# Designing an antibody Fv against a RelE/ParE family toxin

The target is a type II toxin-antitoxin system RelE/ParE family toxin from Alphaproteobacteria: MFRLRIAAAARADMDSIADFIRRDNPVRAESFIEEVARKIETIAERPMSFPLRTDLEGSFRSALHGSYLVIFGVRDEEVVIARVVHGARDIENLL

The starting Fv, with VH and VL each numbered sequentially: VH: QVQLQQSGGGLVQPGGSMKIFCAASGFNIKDIRMDWVRQSPEKGLEWVAEILPKEFGGETYYAESVKGRFTITRDDSKSRMSLQMNSLRAEDTGIYYCSGLASGTDYWGQGTTVTVSS VL: DIQLTQTPLSLPVSLGDQASISCRSSQSSKYKKILLNIHWYLQKPGQSPKLLIYKTSNRFSGVPDRFSGSGSGTDFTLKISSVEAEDLGVYFCSQWSYNFTFGGGTKLEIK

Co-folded model of the target and the binder:
């Protein structure tokens, strides 16, 4: 059993992504962020099936959804969603 | 016997300080996220603070009501966690429990009473 | 912080009755509702809380099958199909996704 925790930074990331998409496509903003949330559900079920990011300090993993990466850490019985970022961003400066 | 054993607590005046402890017996807290949860008649169960395992940076988190006044720490070599409470207020009065969940086991201490009163 | 509102505050029952306890979340964001899971604790008199149900509907180890959890979005329910004396105490809902918060509690007691 994995407990799921959404870090404050990840919550802010998701809100910002939704706001960005909403400027051009309000319906897609909602559906896209729901897809990201369901990806996070999948991460929480089988977090070890996603690749470890050896290019980042710490024990972080990532999962791709569209052009965005969900960055998370796994410990014993908990998954912590750290960030949700566009794949072109310099991730190492965000952590 | 596998358990969390708490110590410390008692009566303290408003503005005072107190430290309470939680020690594991029969297991080590090294890999476990540990929490403090308090209970009062007015607010029921209220989460207070948590500390992550050191292998994940040992990050700490606090409820807004205690941020800046309370400090959670861990000493994995002693399998012990503590909560330093400063600038105590009447509303901090309650029973403080330590808690952790790992490997399918729900660990809770027996509770320790903190009373903040003149 | 997310707030959890439990109803009723007190639930008098006879042994063998079915009991139902509600937990409502203050969370309004659609995507945050998807990620919300409710956990249930029982605190028996003189004891610390014990986990009963995690992730809305999963019984924790050793919890009898007369306990069941359900719900989604903002509305969640704990049911006890046939109350036994050992079930008496205070029930708390909780969530772990957005910090760690608890509902106000529901006291299950004999009529």
């Amino acid at each position: 059993m994995f407990r799921l925790r959404i870090a404050a930074a990840a919550r802010a990331d998701m809100d910002s992504i939704a706001d960005f998409i909403r400027r051009d496509n309000p319906v897609r903003a909602e559906s896209f962020i729901e897809e990201v949330a369901r990806k996070i559900e999948t991460i929480a079920e089988r977090p070890m099936s996603f690749p470890l990011r050896t290019d980042l300090e710490g024990s972080f993993r990532s999962a791709l959804h569209g052009s965005y990466l969900v960055i998370f850490g796994v410990r014993d019985e908990e998954v912590v969603i750290a960030r949700v970022v566009h794949g072109a961003r310099d991730i190492e400066n965000l952590l | 016997q596998v358990q969390l054993q708490q110590s410390g607590g008692g009566l303290v005046q408003p503005g005072g300080s107190m430290k309470i402890f939680c020690a594991a017996s029969g297991f080590n807290i090294k890999d476990i996220r540990m929490d403090w949860v308090r209970q009062s008649p007015e607010k029921g169960l209220e989460w207070v603070a948590e500390i992550l395992p050191k292998e994940f940076g040992g990050e700490t988190y606090y409820a807004e009501s205690v941020k800046g006044r309370f400090t959670i720490t861990r000493d994995d070599s002693k399998s012990r966690m503590s909560l330093q409470m400063n600038s105590l207020r009447a509303e901090d009065t309650g029973i403080y429990y330590c808690s952790g969940l790992a490997s399918g086991t729900d660990y809770w201490g027996q509770g320790t009473t903190v009373t903040v009163s003149s | 912080d997310i707030q959890l509102t439990q109803t009723p505050l007190s639930l008098p029952v006879s042994l063998g009755d079915q009991a139902s306890i509600s937990c409502r979340s203050s969370q309004s964001s659609k995507y945050k509702k998807i990620l919300l899971n409710i956990h249930w604790y029982l605190q028996k008199p003189g004891q610390s809380p014990k986990l009963l149900i995690y992730k809305t509907s999963n019984r924790f180890s050793g919890v009898p099958d007369r306990f069941s959890g359900s719900g989604s979005g903002t509305d969640f329910t704990l049911k006890i199909s046939s109350v036994e004396a050992e079930d008496l105490g205070v029930y708390f809902c909780s969530q772990w996704s957005y910090n760690f918060t608890f509902g106000g509690g529901t006291k299950l007691e004999i009529k």

Every structure and every effect on binding described here is a computer prediction, not a measurement.

1. What do VL Y31R and VL L35F do to the starting design, our first reference? Predicted affinity decreases sharply, and the mutant has no reliable pose. In the reference, VL Y31 rests on target M14 and I33 and hydrogen-bonds to target D15, while VL L35 sits among target L4, I6, A37 and I40. Arginine may suit the nonpolar patch poorly, or phenylalanine may crowd the leucine's site. Neither is kept.

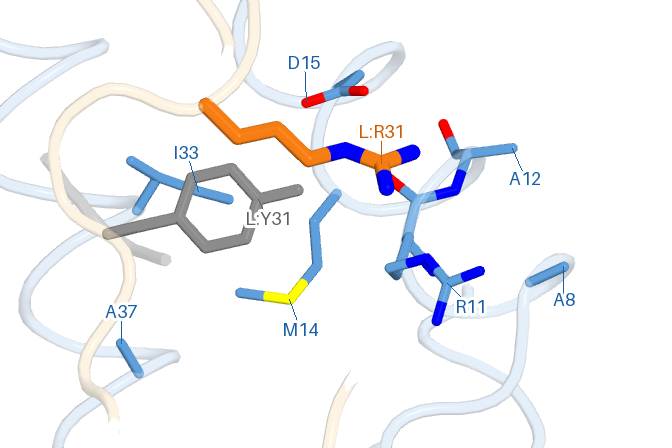
VL Y31R laid onto the reference pose near target M14, D15 and I33, with the old side chain gray, the new one orange and target residues blue. Throughout, dashed lines are the polar contacts of just the one model drawn; the text counts only contacts that most of the models share.

2. How do VL N37Q and VL W96N fare? They bring a large predicted gain and become part of the reference. VL N37 had no stable contact, but the longer glutamine hydrogen-bonds to the backbone of target F2 and L4 and lies against target R3 and L4. VL 96 trades tryptophan's packing on target R3 for a backbone hydrogen bond with target R5. The pair probably fits this target strand better, even though VL K30 loses its salt bridge to target E34.

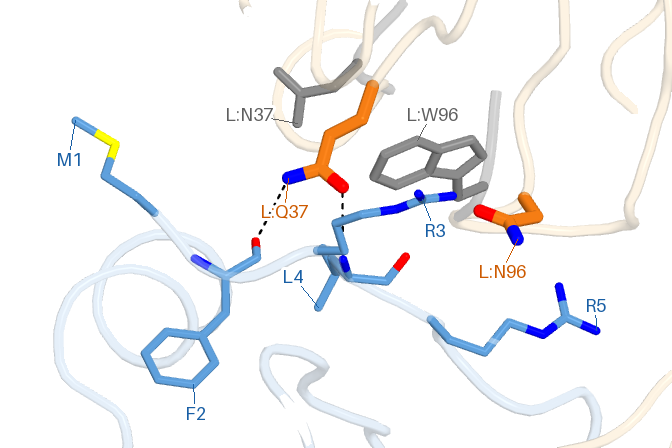
VL N37Q and VL W96N beside target residues M1 to R5.

3. What follows from VL Y31T with VL K55R? The mutant is predicted to bind far worse, with no dependable pose, and is dropped. Threonine is probably too short to cover target M14, I33 and A37 as tyrosine does. Arginine keeps the charge of VL K55 but may disturb its hydrogen bond to the backbone of target M1 and its packing on target R3.

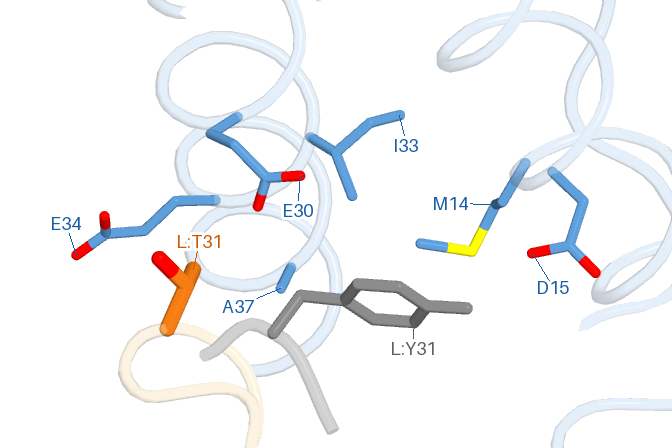
VL Y31T laid onto the reference pose near target M14, D15, I33 and A37.

4. What about VH R33T and VH P53A? Predicted affinity is about unchanged, so the reference stays. Threonine still touches target R5, giving up a salt bridge to target E78 but removing a positive charge close to that arginine. VH D35 now pairs with target R5, so gains and losses may cancel. VH 53 makes no stable contact either way.

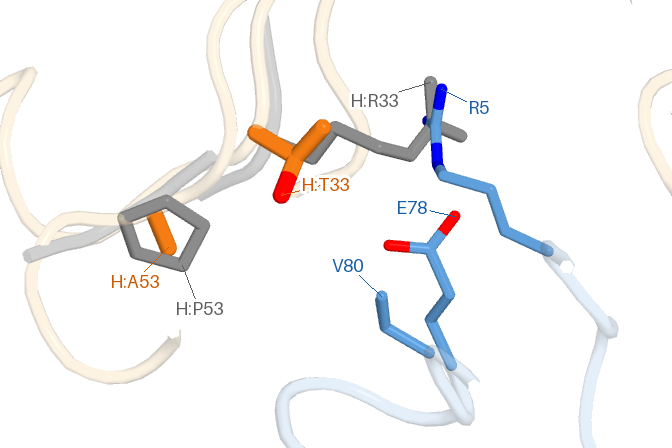
VH R33T and VH P53A with target R5, E78 and V80.

5. Where do VL Y31H and VL K55N leave the design? It comes out far behind in the prediction, without a trustworthy pose, and both are discarded. Histidine offers the helical target residues M14 and I33 a smaller, more polar ring, and asparagine lacks lysine's reach toward target M1. The same positions changed together in mutant 3, so their effects cannot be separated.

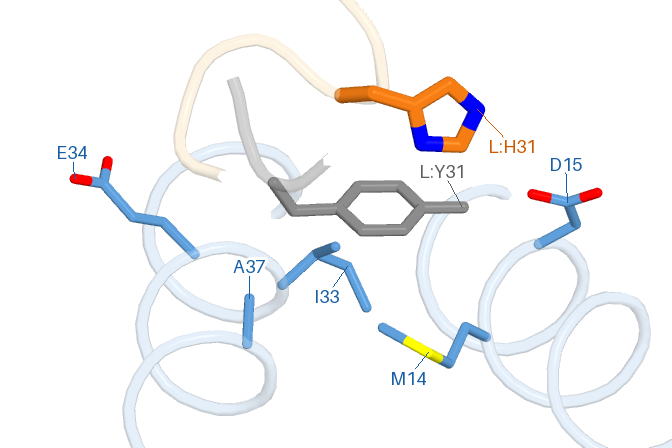
VL Y31H laid onto the reference pose near target M14, D15 and I33.

6. What happens with VL Y31W and VL Y98F? Predicted affinity increases, and this mutant becomes the reference. Tryptophan gives up the hydrogen bond to target D15 and the contact with target A37, but keeps M14 and I33 and adds packing on R11. VL F98 still lies against target I6 and R11, and VL K30 regains its salt bridge to target E34. A broader nonpolar ring at VL 31 is a plausible cause, though it is not tested alone.

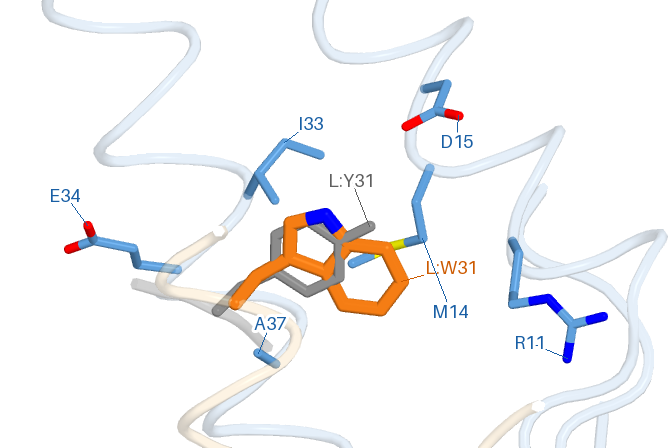
VL Y31W with target R11, M14, D15 and I33.

7. How does the design respond to VH E50K and VH S103Y? The result is a large predicted loss with no credible pose, and the reference stands. VH E50 forms a salt bridge with target R5, which lysine would be expected to repel. VH S103 only grazes target D76, though a bulky tyrosine there could also interfere.

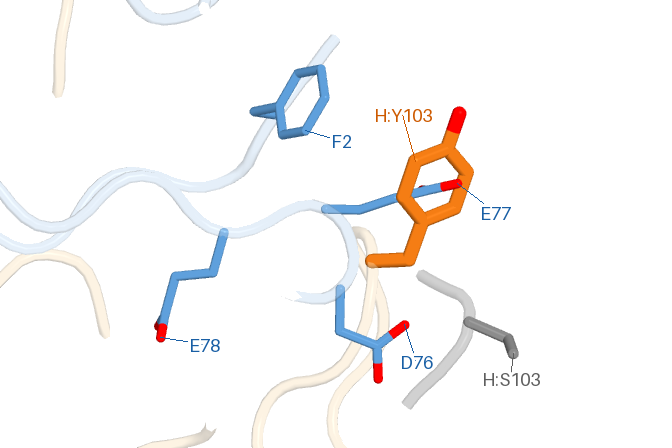
VH S103Y laid onto the reference pose near target D76, E77 and E78.

8. What is the effect of VH E55A with VH L101I? The mutant is predicted to bind about as well and is not adopted. Alanine loses the salt bridge to target R75 but holds target S59 through a hydrogen bond between backbones, which needs no particular side chain. Isoleucine stays on target R3 and leaves target E78. Both lost contacts appear dispensable.

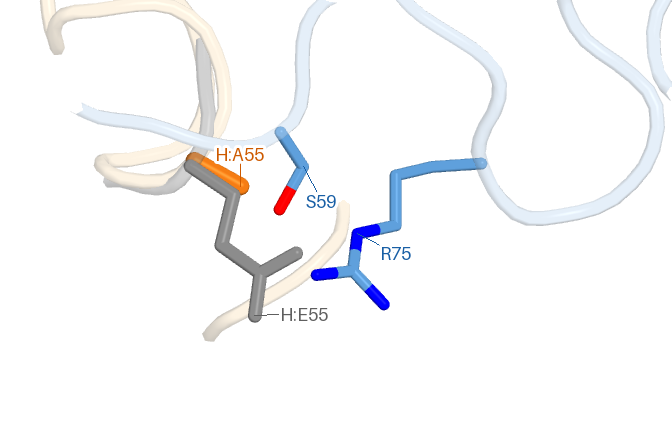
VH E55A with target S59 and R75.

9. What comes of VH G104I and VL F98Y? The prediction is essentially level, and neither is kept. VH 104 only skims target D76 before and after. The restored tyrosine packs on target I6 and R11 just as phenylalanine does. Its hydroxyl thus seems unimportant, which points indirectly to VL W31 as the source of mutant 6's predicted gain.

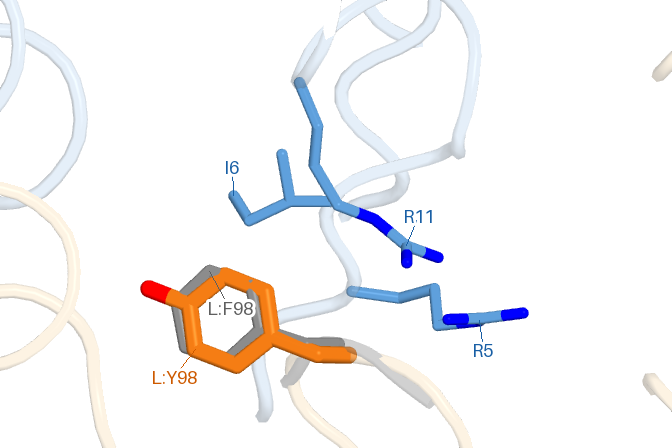
VL F98Y with target R5, I6 and R11.

10. How do VH S103R and VH D106Q compare with the reference? They tie with it in the prediction and are left out. VH R103 makes a backbone hydrogen bond with target D76, and glutamine turns the VH D106 salt bridge to target R3 into a hydrogen bond. Since VH 103 accepts a large residue here, VH E50K looks the likelier cause of mutant 7's outcome.

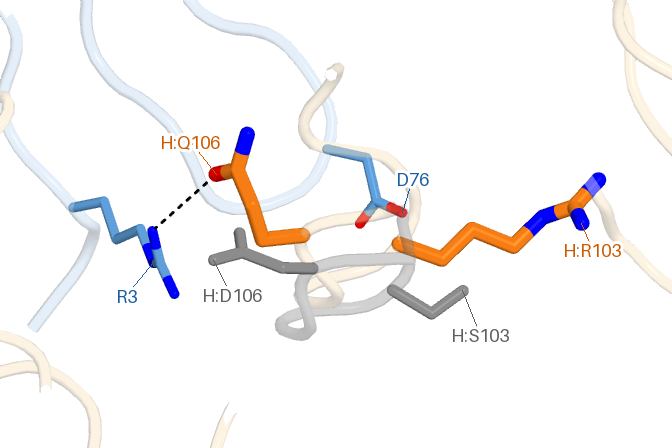
VH S103R and VH D106Q with target R3 and D76.

11. What do VH E50Y and VL K30Y bring? This is expected to be a much weaker binder, with no convincing pose, and it is set aside. Each tyrosine removes a salt bridge, from VH E50 to target R5 and from VL K30 to target E34. Mutant 2 came out ahead in the prediction without the latter, so suspicion again falls on VH 50, although tyrosine's bulk could matter at either site.

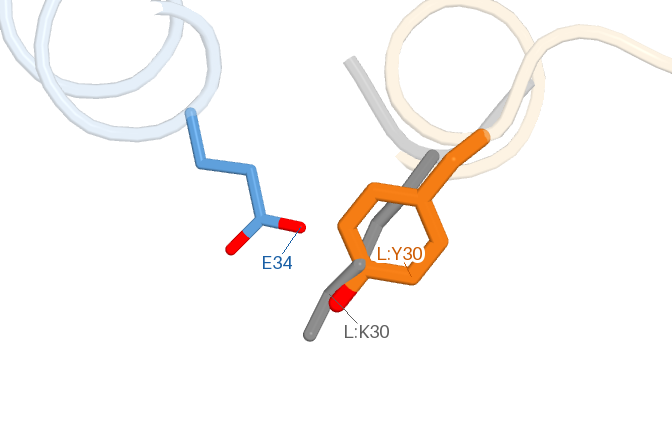
VL K30Y laid onto the reference pose beside target E34.

12. What results from VH E55N and VL F98A? Predicted affinity decreases, so the reference holds. VH N55 loses the salt bridge to target R75 and bonds to the backbone of target S59, as alanine did without apparent cost. VL A98 keeps its backbone hydrogen bond with target R5 but no longer covers target I6 and R11. The missing ring is the more likely explanation.

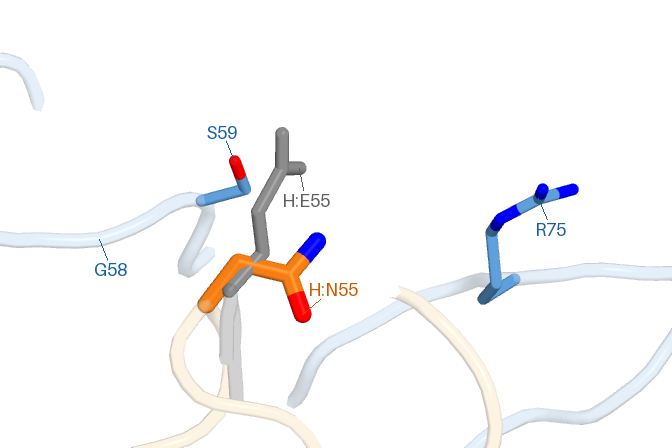
VH E55N with target G58, S59 and R75.

13. What about VH D31F together with VL S97A? There is no clear predicted change, and neither is carried forward. Phenylalanine still packs on target R75, without aspartate's salt bridge. VL 97 hydrogen-bonds to target I6 backbone to backbone, and alanine does this as serine did.

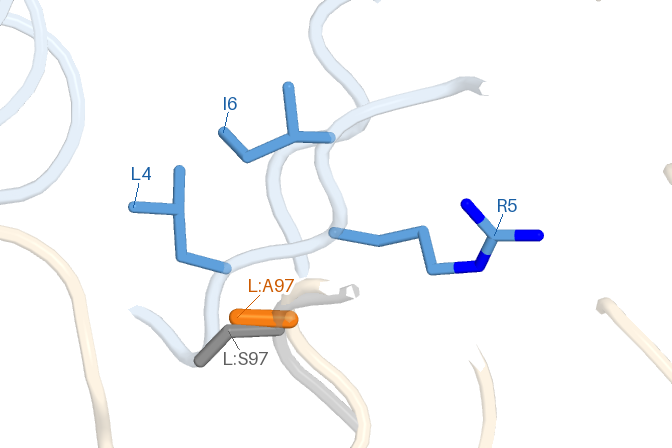
VL S97A with target L4, R5 and I6.

14. How do VH E55T and VL Y54R turn out? The mutant draws roughly even in the prediction, leaving the reference in place. Threonine only brushes target S59 and R75, again suggesting that the glutamate is optional. VL Y54, a framework residue, hardly reached target R3, whereas arginine packs on target M1. That contact may offset hydrogen bonds lost between VL K55 and target M1 and between VL Q37 and target F2.

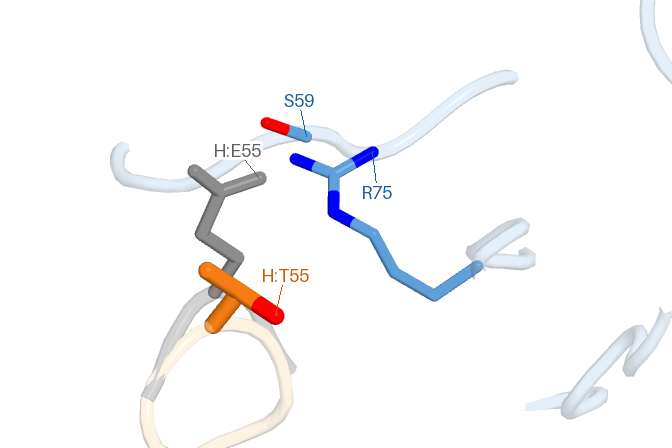
VH E55T with target S59 and R75.

15. What follows from VH D106N and VL S97D? The mutant is predicted to bind worse and is dropped. Asparagine hydrogen-bonds to target R3 in place of the salt bridge, as the tolerated glutamine did. VL D97 keeps its backbone bond to target I6, but VL Q37 loses its hydrogen bonds to both target F2 and L4. A charge at VL 97 may unsettle the fit along this strand, though the mutated residues' own contacts do not explain the result.

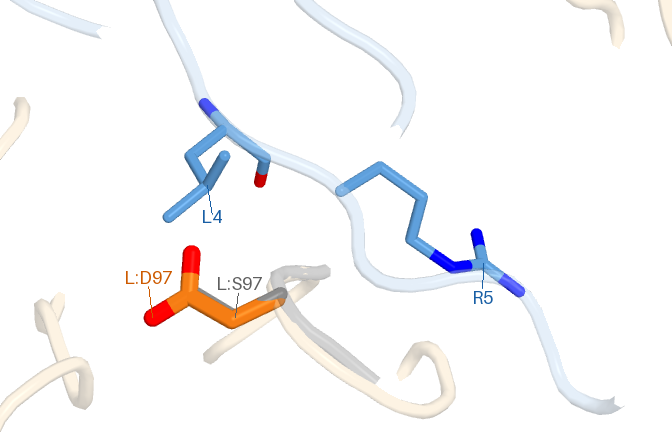
VL S97D with target L4 and R5.

16. Where do VH E50D and VH F56M leave things? Predicted affinity stays about the same, and the reference is retained. The shorter aspartate still forms the salt bridge to target R5, supporting the idea that negative charge is what matters at VH 50. Methionine covers target G73, R75 and V80 as phenylalanine did, but misses target V74.

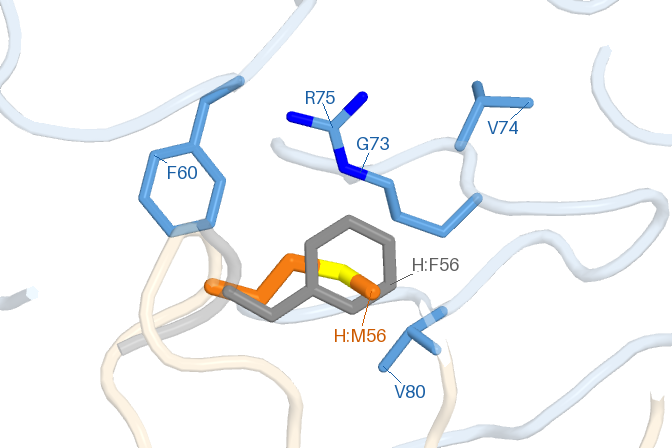
VH F56M with target G73, V74, R75 and V80.

17. What happens when VH F56M is paired with VH L101I? The prediction is again level, and neither is adopted. Here methionine keeps phenylalanine's packing on target G73, V74, R75 and V80, while isoleucine again holds target R3 but not E78. Both sites seem to accept a similar nonpolar side chain.

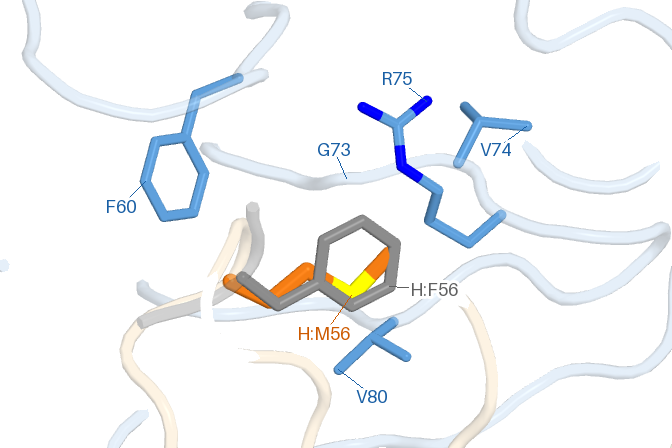
VH F56M with target F60, G73, V74, R75 and V80.

The best design is mutant 6, which carries VL Y31W, N37Q, W96N and Y98F. It has a confidently modelled interface and is predicted to bind far better than the start: VH: QVQLQQSGGGLVQPGGSMKIFCAASGFNIKDIRMDWVRQSPEKGLEWVAEILPKEFGGETYYAESVKGRFTITRDDSKSRMSLQMNSLRAEDTGIYYCSGLASGTDYWGQGTTVTVSS VL: DIQLTQTPLSLPVSLGDQASISCRSSQSSKWKKILLQIHWYLQKPGQSPKLLIYKTSNRFSGVPDRFSGSGSGTDFTLKISSVEAEDLGVYFCSQNSFNFTFGGGTKLEIK

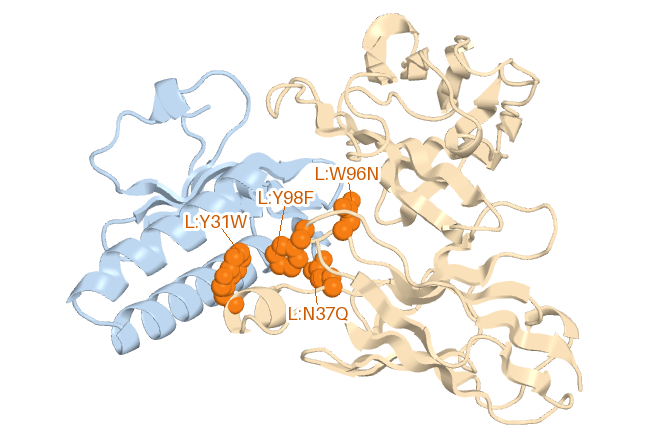
The final complex, with the target pale blue, the binder pale orange and the side chains that differ from the start as orange spheres.

The predictions favor a binder that grips target residues M1 to I6. Glutamine at VL 37, introduced with asparagine at VL 96, reaches the target backbone, as does lysine at VL 55. A small uncharged residue at VL 97 bonds to target I6, an aromatic ring at VL 98 covers target I6 and R11, and an acid at VH 50 pairs with target R5. On the helical surface, the favored designs place a large aromatic at VL 31, preferably tryptophan, against target M14 and I33, with VL I34 and L35 packing nearby. VH 56 accepts phenylalanine or methionine, and the salt bridges from VH 31, 33, 55 and 106 each appear optional.

The changes to avoid, all tested only in pairs, are losing the acid at VH 50, putting a small or positively charged residue at VL 31, removing the ring at VL 98 and placing aspartate at VL 97. Replacements at VL K30, L35 and K55 also warrant caution, since they appear only in mutants with large predicted losses.